# A nanobody against a YCII-related protein from Devosia

An arginine on a helix was the most distinctive residue of the site on this target, a YCII-related domain-containing protein from Devosia sp. Beside it lay a helical surface with exposed leucines, a strand and a serine-bearing loop. The binder was a 120-residue nanobody, numbered sequentially along its chain and not by an antibody scheme. All structures and outcomes here came from computation, and none was measured.

Target sequence: MRWIAIFTNKVNTQKLREAHLQAHLEYFSAQTKITLAGSTTPHGSSASNGGVWVIKDASYEEALKICEDDPFFIAGLRQRIDLFEYKVAPKFENAV

Starting nanobody: QVQLQESGGGLVQPGGSLRLSCAASGSSFVIFLMGWYRQAPGKQREQVATINIVGTTNYADSVKGRFTISRDNAKNTVYLQMNSLKPEDTAVYYCNAEFLDLGDDWRDSWGQGTQVTVSS

In silico complex, binder last:
């Protein structure tokens, strides 16, 4: 199954993010099941408020573990993870 | 921001070797992926080799077995060892770095390019 994970960060977390960014990117680069990743920034803000991952070939429990083993999650950066099964239109199967 | 400085290009005979270097400098960033791209006159720029933050490499089929990418994390420098050079390897070689700044913006930077010429 394919999943979309939507991350919402806690406010005022820039120093926490600076402290864990290297470990986060090392963790992220080791994940073979993440097929799309990015950050989100509210319109008019200079700072991100979260991000999005697409995860393939995983059960719910596997996808959730991938999200929760992230150094950003372990450090308490994430306020919330919304994890939904993600159904892709055939034209875009190779994009995600 | 990330600034990239390439070096090591030049003129070499077929069968020869060159080693390219790309040093990354700047502040407030973490480099996720570095790589070498090349562009010959009248051609599109193509990926040659990449290396990510954990050392995983990728190579274009045309250079596999002849080129080796490596990274010195202490120096924020990537190298391209080019062996068994052929005339078709003649191009301007560009370094690229993909990085995440502390504001969580994905960005890339390009070097100015270094000329590699393989001819008799």
């Amino acid at each position: 199954m394919r999943w979309i994970a939507i991350f919402t960060n806690k406010v005022n977390t820039q120093k926490l993010r600076e402290a864990h960014l290297q470990a986060h990117l090392e963790y992220f680069s080791a994940q073979t099941k993440i097929t799309l990743a990015g950050s989100t920034t509210p319109h008019g803000s200079s700072a991100s408020n979260g991000g999005v991952w697409v995860i393939k070939d995983a059960s719910y429990e596997e996808a959730l573990k991938i999200c929760e083993d992230d150094p950003f999650f372990i450090a308490g950066l994430r306020q919330r993870i919304d994890l939904f099964e993600y159904k892709v239109a055939p034209k875009f199967e190779n994009a995600v | 921001q990330v600034q990239l400085q390439e070096s090591g290009g030049g003129l070499v005979q077929p069968g020869g070797s060159l080693r390219l270097s790309c040093a990354a400098s700047g502040s407030s960033f973490v480099i996720f992926l570095m790589g070498w791209y090349r562009q010959a006159p009248g051609k599109q720029r193509e990926q040659v080799a990449t290396i990510n933050i954990v050392g995983t490499t990728n190579y274009a089929d045309s250079v596999k077995g002849r080129f080796t990418i490596s990274r010195d994390n202490a120096k924020n420098t990537v190298y391209l060892q080019m062996n068994s050079l052929k005339p078709e390897d003649t191009a301007v070689y560009y370094c690229n770095a993909e990085f995440l700044d502390l504001g969580d913006d994905w960005r890339d930077s390009w070097g100015q390019g270094t000329q590699v010429t393989v001819s008799s």

Each candidate was made from the best design so far and compared with it. Mutations always refer to the nanobody.

## CDR2 on the helix

The first candidate combined I53M and V54A. I53 had rested against the target's L25 and E26, and V54 against E26. Predicted binding was essentially unchanged, so the starting design stayed. M53 kept the same partners, while A54 lay against target S29 and A30. In CDR3, D104 traded packing on target S39 for another hydrogen bond to it, and L102 lost contact with target R17 and E18.

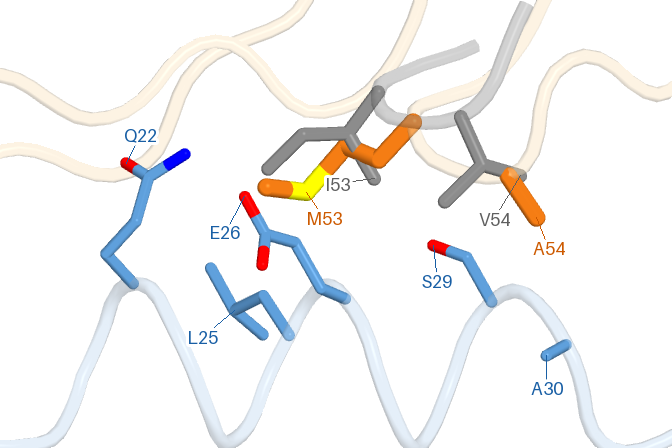
I53M and V54A near target L25, E26, S29 and A30, with old side chains gray, new ones orange and target residues blue. Dashes in these pictures mark polar contacts in a single prediction; the description keeps to bonds found in a majority of the models.

## CDR3 and its neighboring loops

F32L was paired with D104T. F32, in CDR1, had packed against target F28 and S29. D104 had formed a salt bridge with target R17, a side-chain hydrogen bond to S48 and a backbone hydrogen bond to S39. The pair was predicted to impair binding, and no reliable pose emerged. Losing an aromatic ring and a charge together may have loosened both ends of the interface.

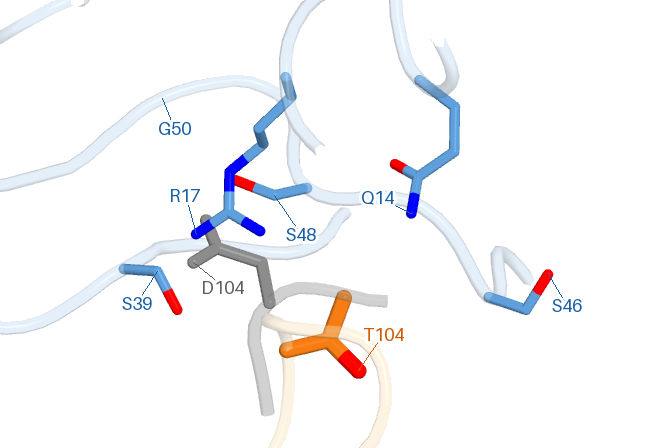
D104T beside target R17, S39 and S48.

Next came N52Y, D101Y and D104Q. N52 had only grazed target S29, while D101 had bonded to target R17 through its backbone and D104 through its charge. The modelled interaction got weaker. The complex could not be placed with confidence, leaving the cause unresolved among the three mutations.

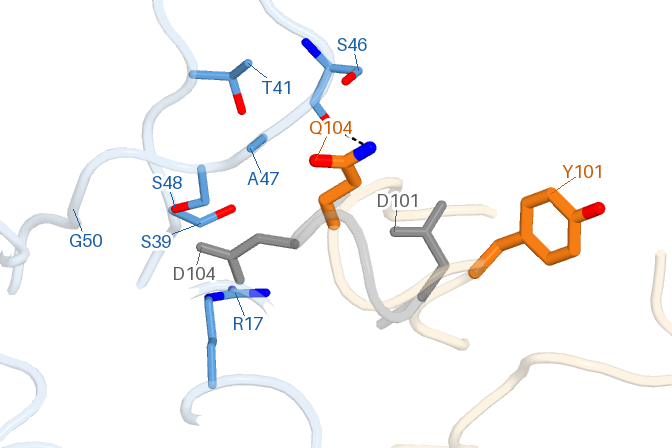
D104Q and D101Y near target R17, S39 and S48.

V30Y and D104W put large rings in place of a CDR1 valine that had touched target L21, Q22 and L25, and the aspartate paired with target R17. This was expected to reduce affinity. No dependable pose was found, though crowding by either ring was a plausible explanation.

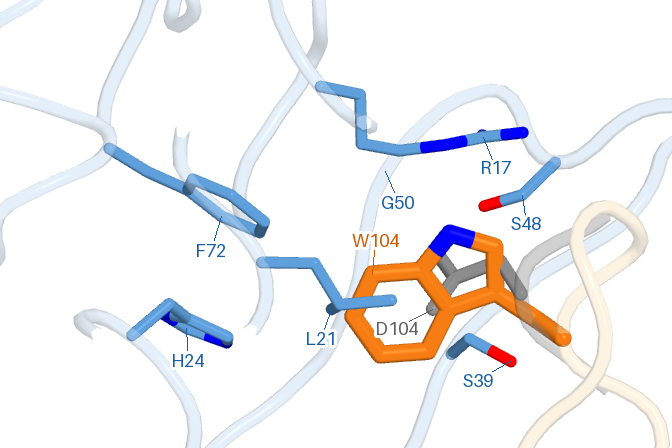
D104W among target R17, L21, S39 and F72.

Another candidate carried D101P, L102M and W106L. The backbones of D101 and L102 had hydrogen-bonded to target R17, L102 had also touched E18, and W106 had leaned on target L25. These mutations were expected to hurt, and the binding mode became uncertain. Proline may have distorted the loop, or leucine may have covered too little of the helix.

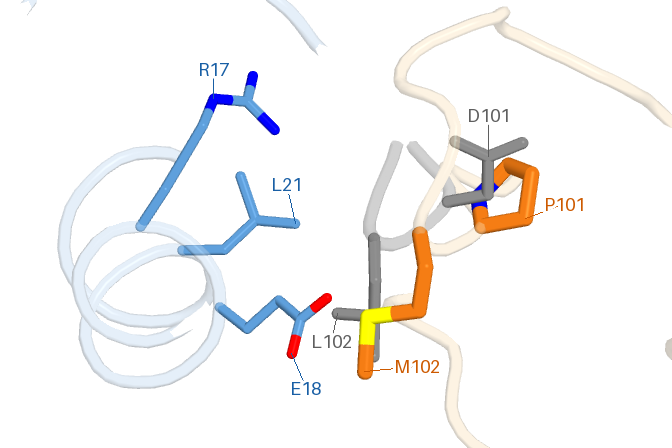
L102M and D101P near target R17, E18 and L21.

N52P and D105L altered more peripheral residues: N52 had brushed target S29, and D105 had no consistent partner. Binding was predicted to be impaired, with no trustworthy pose. The old contacts did not explain this, although proline could have disturbed the shape of CDR2.

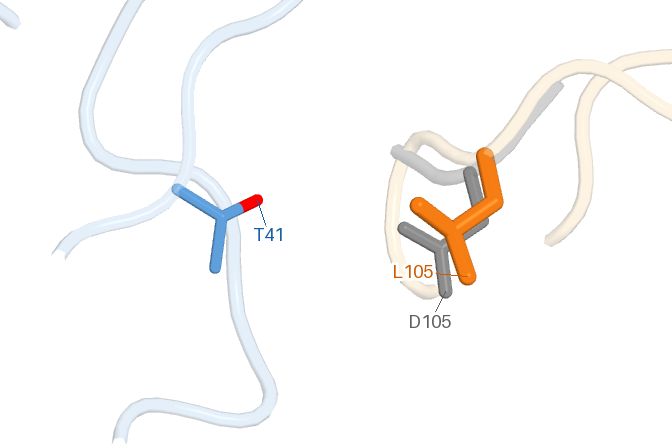
D105L near target T41.

## The helix end and the arginine

N52D and V54I changed the CDR2 residues that had skimmed target S29 and packed on target E26, respectively. The pair was predicted to improve binding and became the best design so far. D52 hydrogen-bonded to S29, and I54 extended across target E26, S29 and A30. A carboxylate readily accepts a hydrogen bond from serine, and isoleucine offers more surface than valine, so either could have contributed.

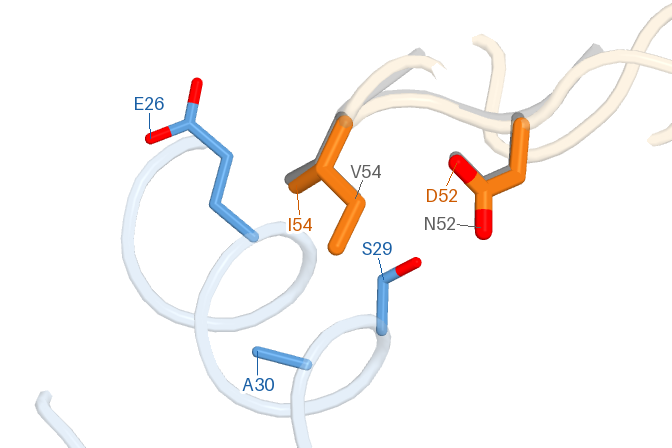
V54I and N52D against target E26, S29 and A30.

On that background, L102M and D104F replaced the leucine contacting target R17 and E18 and the aspartate contacting target R17, S39 and S48. Expected affinity stayed about level, and neither mutation was kept. F104 spread over target Q14, R17, E18 and L21 and retained the backbone bond to S39. The M102 backbone bonded to Q14, while D101 lost its bond to R17. The ring's packing apparently offset the missing salt bridge.

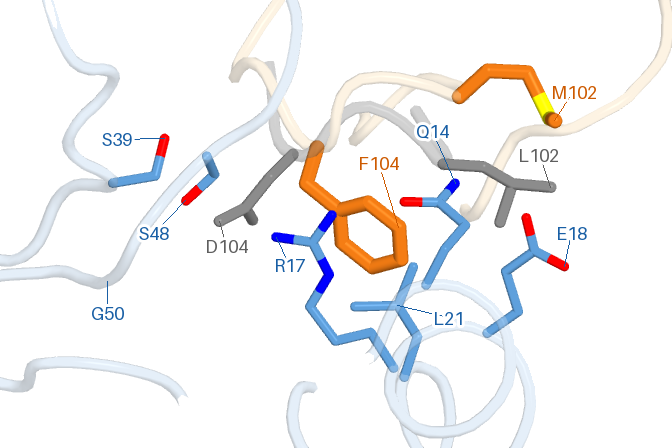
D104F and L102M near target Q14, R17, E18 and L21.

I54W came with D101V. I54 had covered target E26, S29 and A30, and the D101 backbone had bonded to target R17. The modelled interaction became far weaker and had no convincing pose. Tryptophan may have been too bulky for the helix end, or branched valine may have strained CDR3.

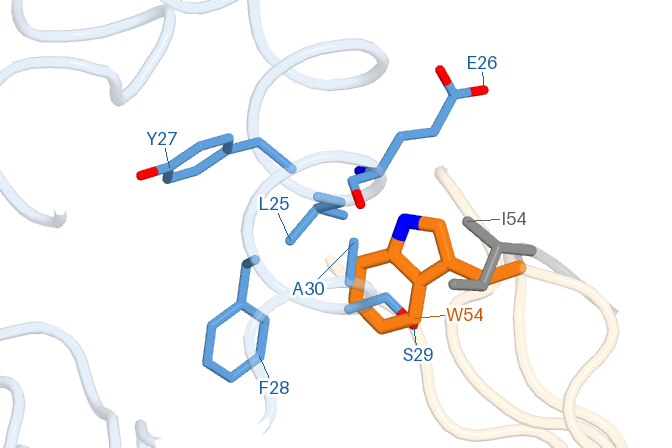
I54W near target E26, S29 and A30, with the variant superimposed on the earlier design's pose.

## The leucine patch and its borders

I53V and W106G trimmed two residues that had shared target L25, with I53 also touching E26 and W106 also touching F28. This was expected to reduce affinity sharply. No reliable arrangement of the complex was found. Removing the whole tryptophan side chain seemed the likelier cause, since it would uncover a hydrophobic patch, but it was not tested alone.

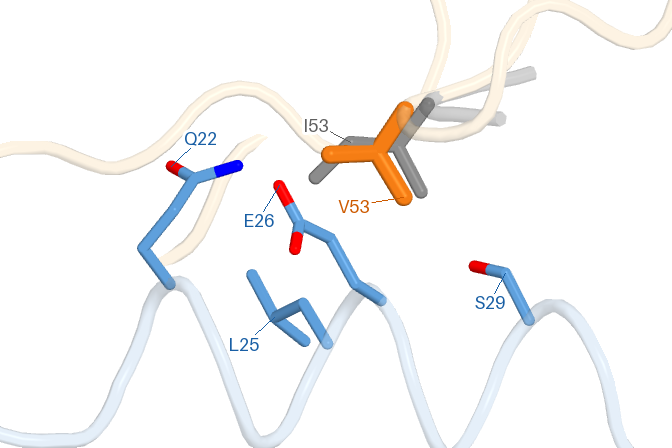
I53V beside target L25 and E26.

In the following candidate, L100Y replaced a leucine lying on target L21 and L25, and D104E lengthened the acid paired with target R17. Predicted binding hardly moved, and the best design so far stood. Y100 packed on R17 and L21 and hydrogen-bonded to R17, whereas E104 found no steady partner. Nanobody D105 gained a hydrogen bond to target S39, and D101 and L102 lost their backbone bonds to R17. The gains and losses seemed to cancel.

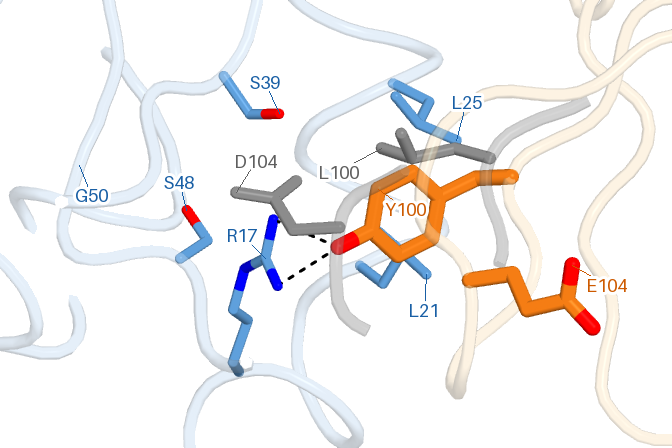
L100Y and D104E near target R17, L21, L25 and S39.

F32Y and I54L were conservative changes to the ring on target F28 and S29 and the aliphatic residue on target E26, S29 and A30. They made little difference to the modelled interaction and were not carried forward. Both new residues kept the old partners, suggesting that these positions tolerated side chains of similar size and character.

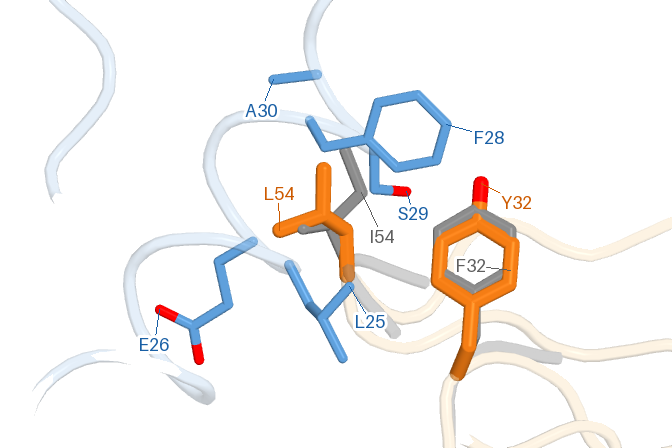
I54L and F32Y against target E26, F28, S29 and A30.

## The strand, the serine loop and the helix end

I54T and D104N introduced neutral polar groups where I54 had packed on target E26, S29 and A30 and D104 had engaged target R17, S39 and S48. The pair was expected to hurt substantially, and the pose was uncertain. Threonine offered less nonpolar surface, and asparagine may have given up the salt bridge with nothing to compensate.

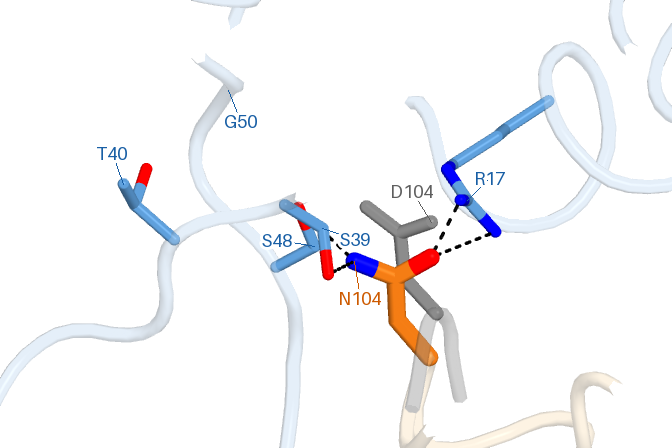
D104N among target R17, S39 and S48.

G103N, D104G and D105I rewrote a stretch of CDR3. G103 had scarcely reached target R17 and S48, D104 had held the salt bridge and the bonds to target S39 and S48, and D105 had lacked a stable contact. The modelled interaction got much stronger, making this the best design so far.

N103 packed on target A47 and formed a backbone-to-backbone hydrogen bond with S48. G104 kept the backbone bond to S39, and I105 lay against target T41 and S48. L102 gained packing on target Q14, although it and D101 lost their backbone bonds to R17. Glycine's flexibility probably let the loop settle against the strand and serine loop, but the credit belonged to the three mutations together.

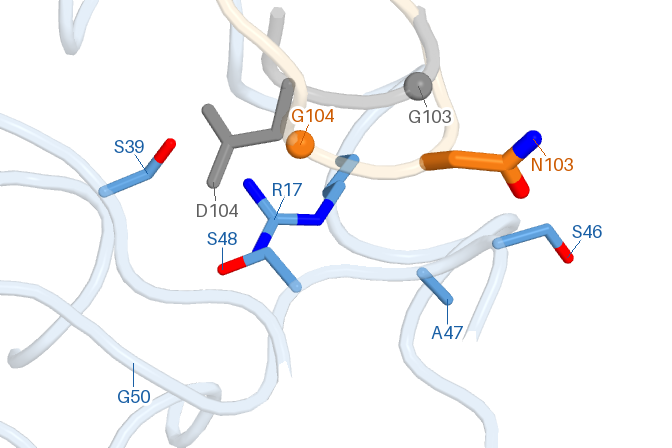
D104G and G103N near target R17, S39, A47 and S48.

D52Y and F99A followed. D52 had hydrogen-bonded to target S29, and F99, in CDR3, had made no lasting target contact. This candidate was expected to enhance affinity and became the best design so far. Y52 only grazed S29, and A99 also had no steady partner, so the contacts did not account for the gain. Tyrosine at 52 had earlier appeared in a candidate with weaker predicted binding, alongside different mutations.

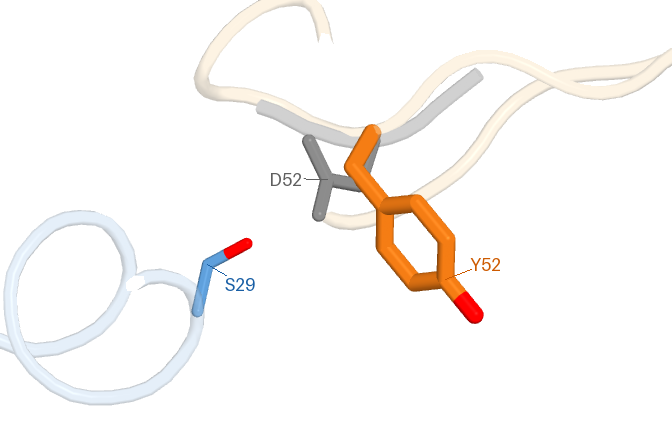
D52Y beside target S29.

D101Q was then combined with G104P. By this stage D101 only lightly touched target R17 and L21, while the G104 backbone bonded to target S39. The pair was predicted to impair binding severely, and no credible pose remained. Proline lacks an amide hydrogen and restricts the backbone, so it may have prevented the fit against S39, though D101Q could also have contributed.

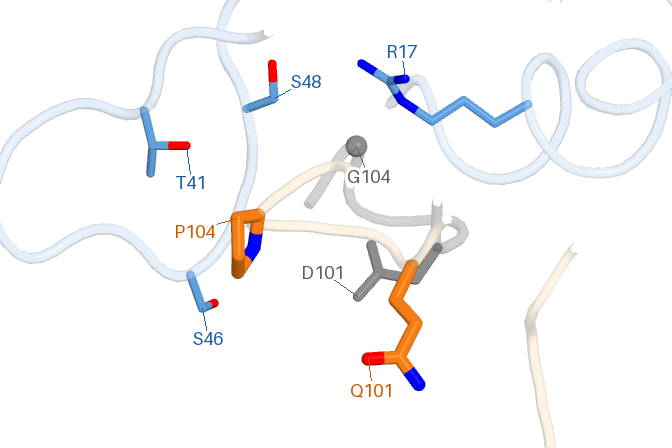
G104P and D101Q near target R17, T41 and S48, with the variant overlaid on the earlier design's pose.

L102I and G104E changed the leucine packed on target Q14, R17 and E18 and the glycine bonded to target S39. The modelled interaction weakened greatly, and the mutations were dropped. I102 kept E18 and made a backbone bond to R17 but lost Q14. E104 retained the S39 bond, packed on target R17 and F72, hydrogen-bonded to N9 and formed a salt bridge with R78. These new contacts did not explain the decline, although burying a charge or reshaping the loop may have been costly.

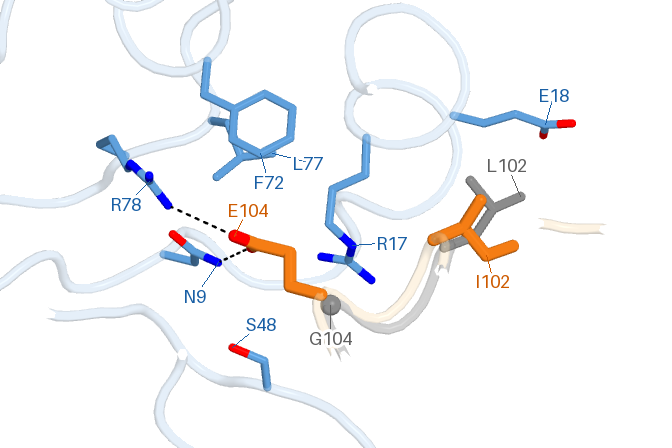
G104E and L102I among target N9, R17, E18, F72 and R78.

## The whole interface

The best design overall carried N52Y, V54I, F99A, G103N, D104G and D105I. It was predicted to bind far better than the starting nanobody, and its interface was modelled with confidence.

Final nanobody: QVQLQESGGGLVQPGGSLRLSCAASGSSFVIFLMGWYRQAPGKQREQVATIYIIGTTNYADSVKGRFTISRDNAKNTVYLQMNSLKPEDTAVYYCNAEALDLNGIWRDSWGQGTQVTVSS

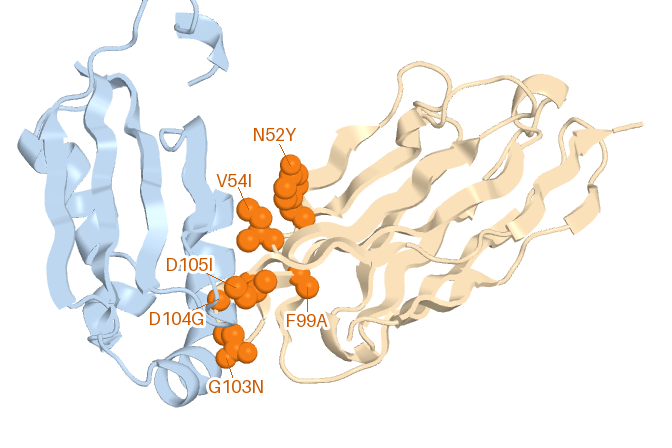
The final complex, with the target pale blue, the nanobody pale orange and the side chains that differ from the start as orange spheres.

## What the target wanted

The predictions favored a hydrophobic cover for the helix around target L21, L25 and F28, supplied by nanobody V30, F32, I53, L100 and W106. Position 32 accepted phenylalanine or tyrosine. At 54, isoleucine or leucine suited target E26, S29 and A30, while tryptophan and threonine appeared only in candidates with much weaker predicted binding.

In CDR3, the models favored L102 against target Q14, R17 and E18, followed by asparagine, glycine and isoleucine at 103 to 105. That stretch made backbone hydrogen bonds to target S48 and S39 and packed on A47 and T41. A salt bridge to R17 was dispensable, as was the hydrogen bond from nanobody position 52 to target S29.

The predictions argued against shrinking W106, introducing proline at 52, 101 or 104, and replacing G104 with proline or glutamate in the remodelled loop. Every candidate that changed D101 also had weaker predicted binding. Because mutations always came in groups, these cautions applied most firmly to the combinations tried.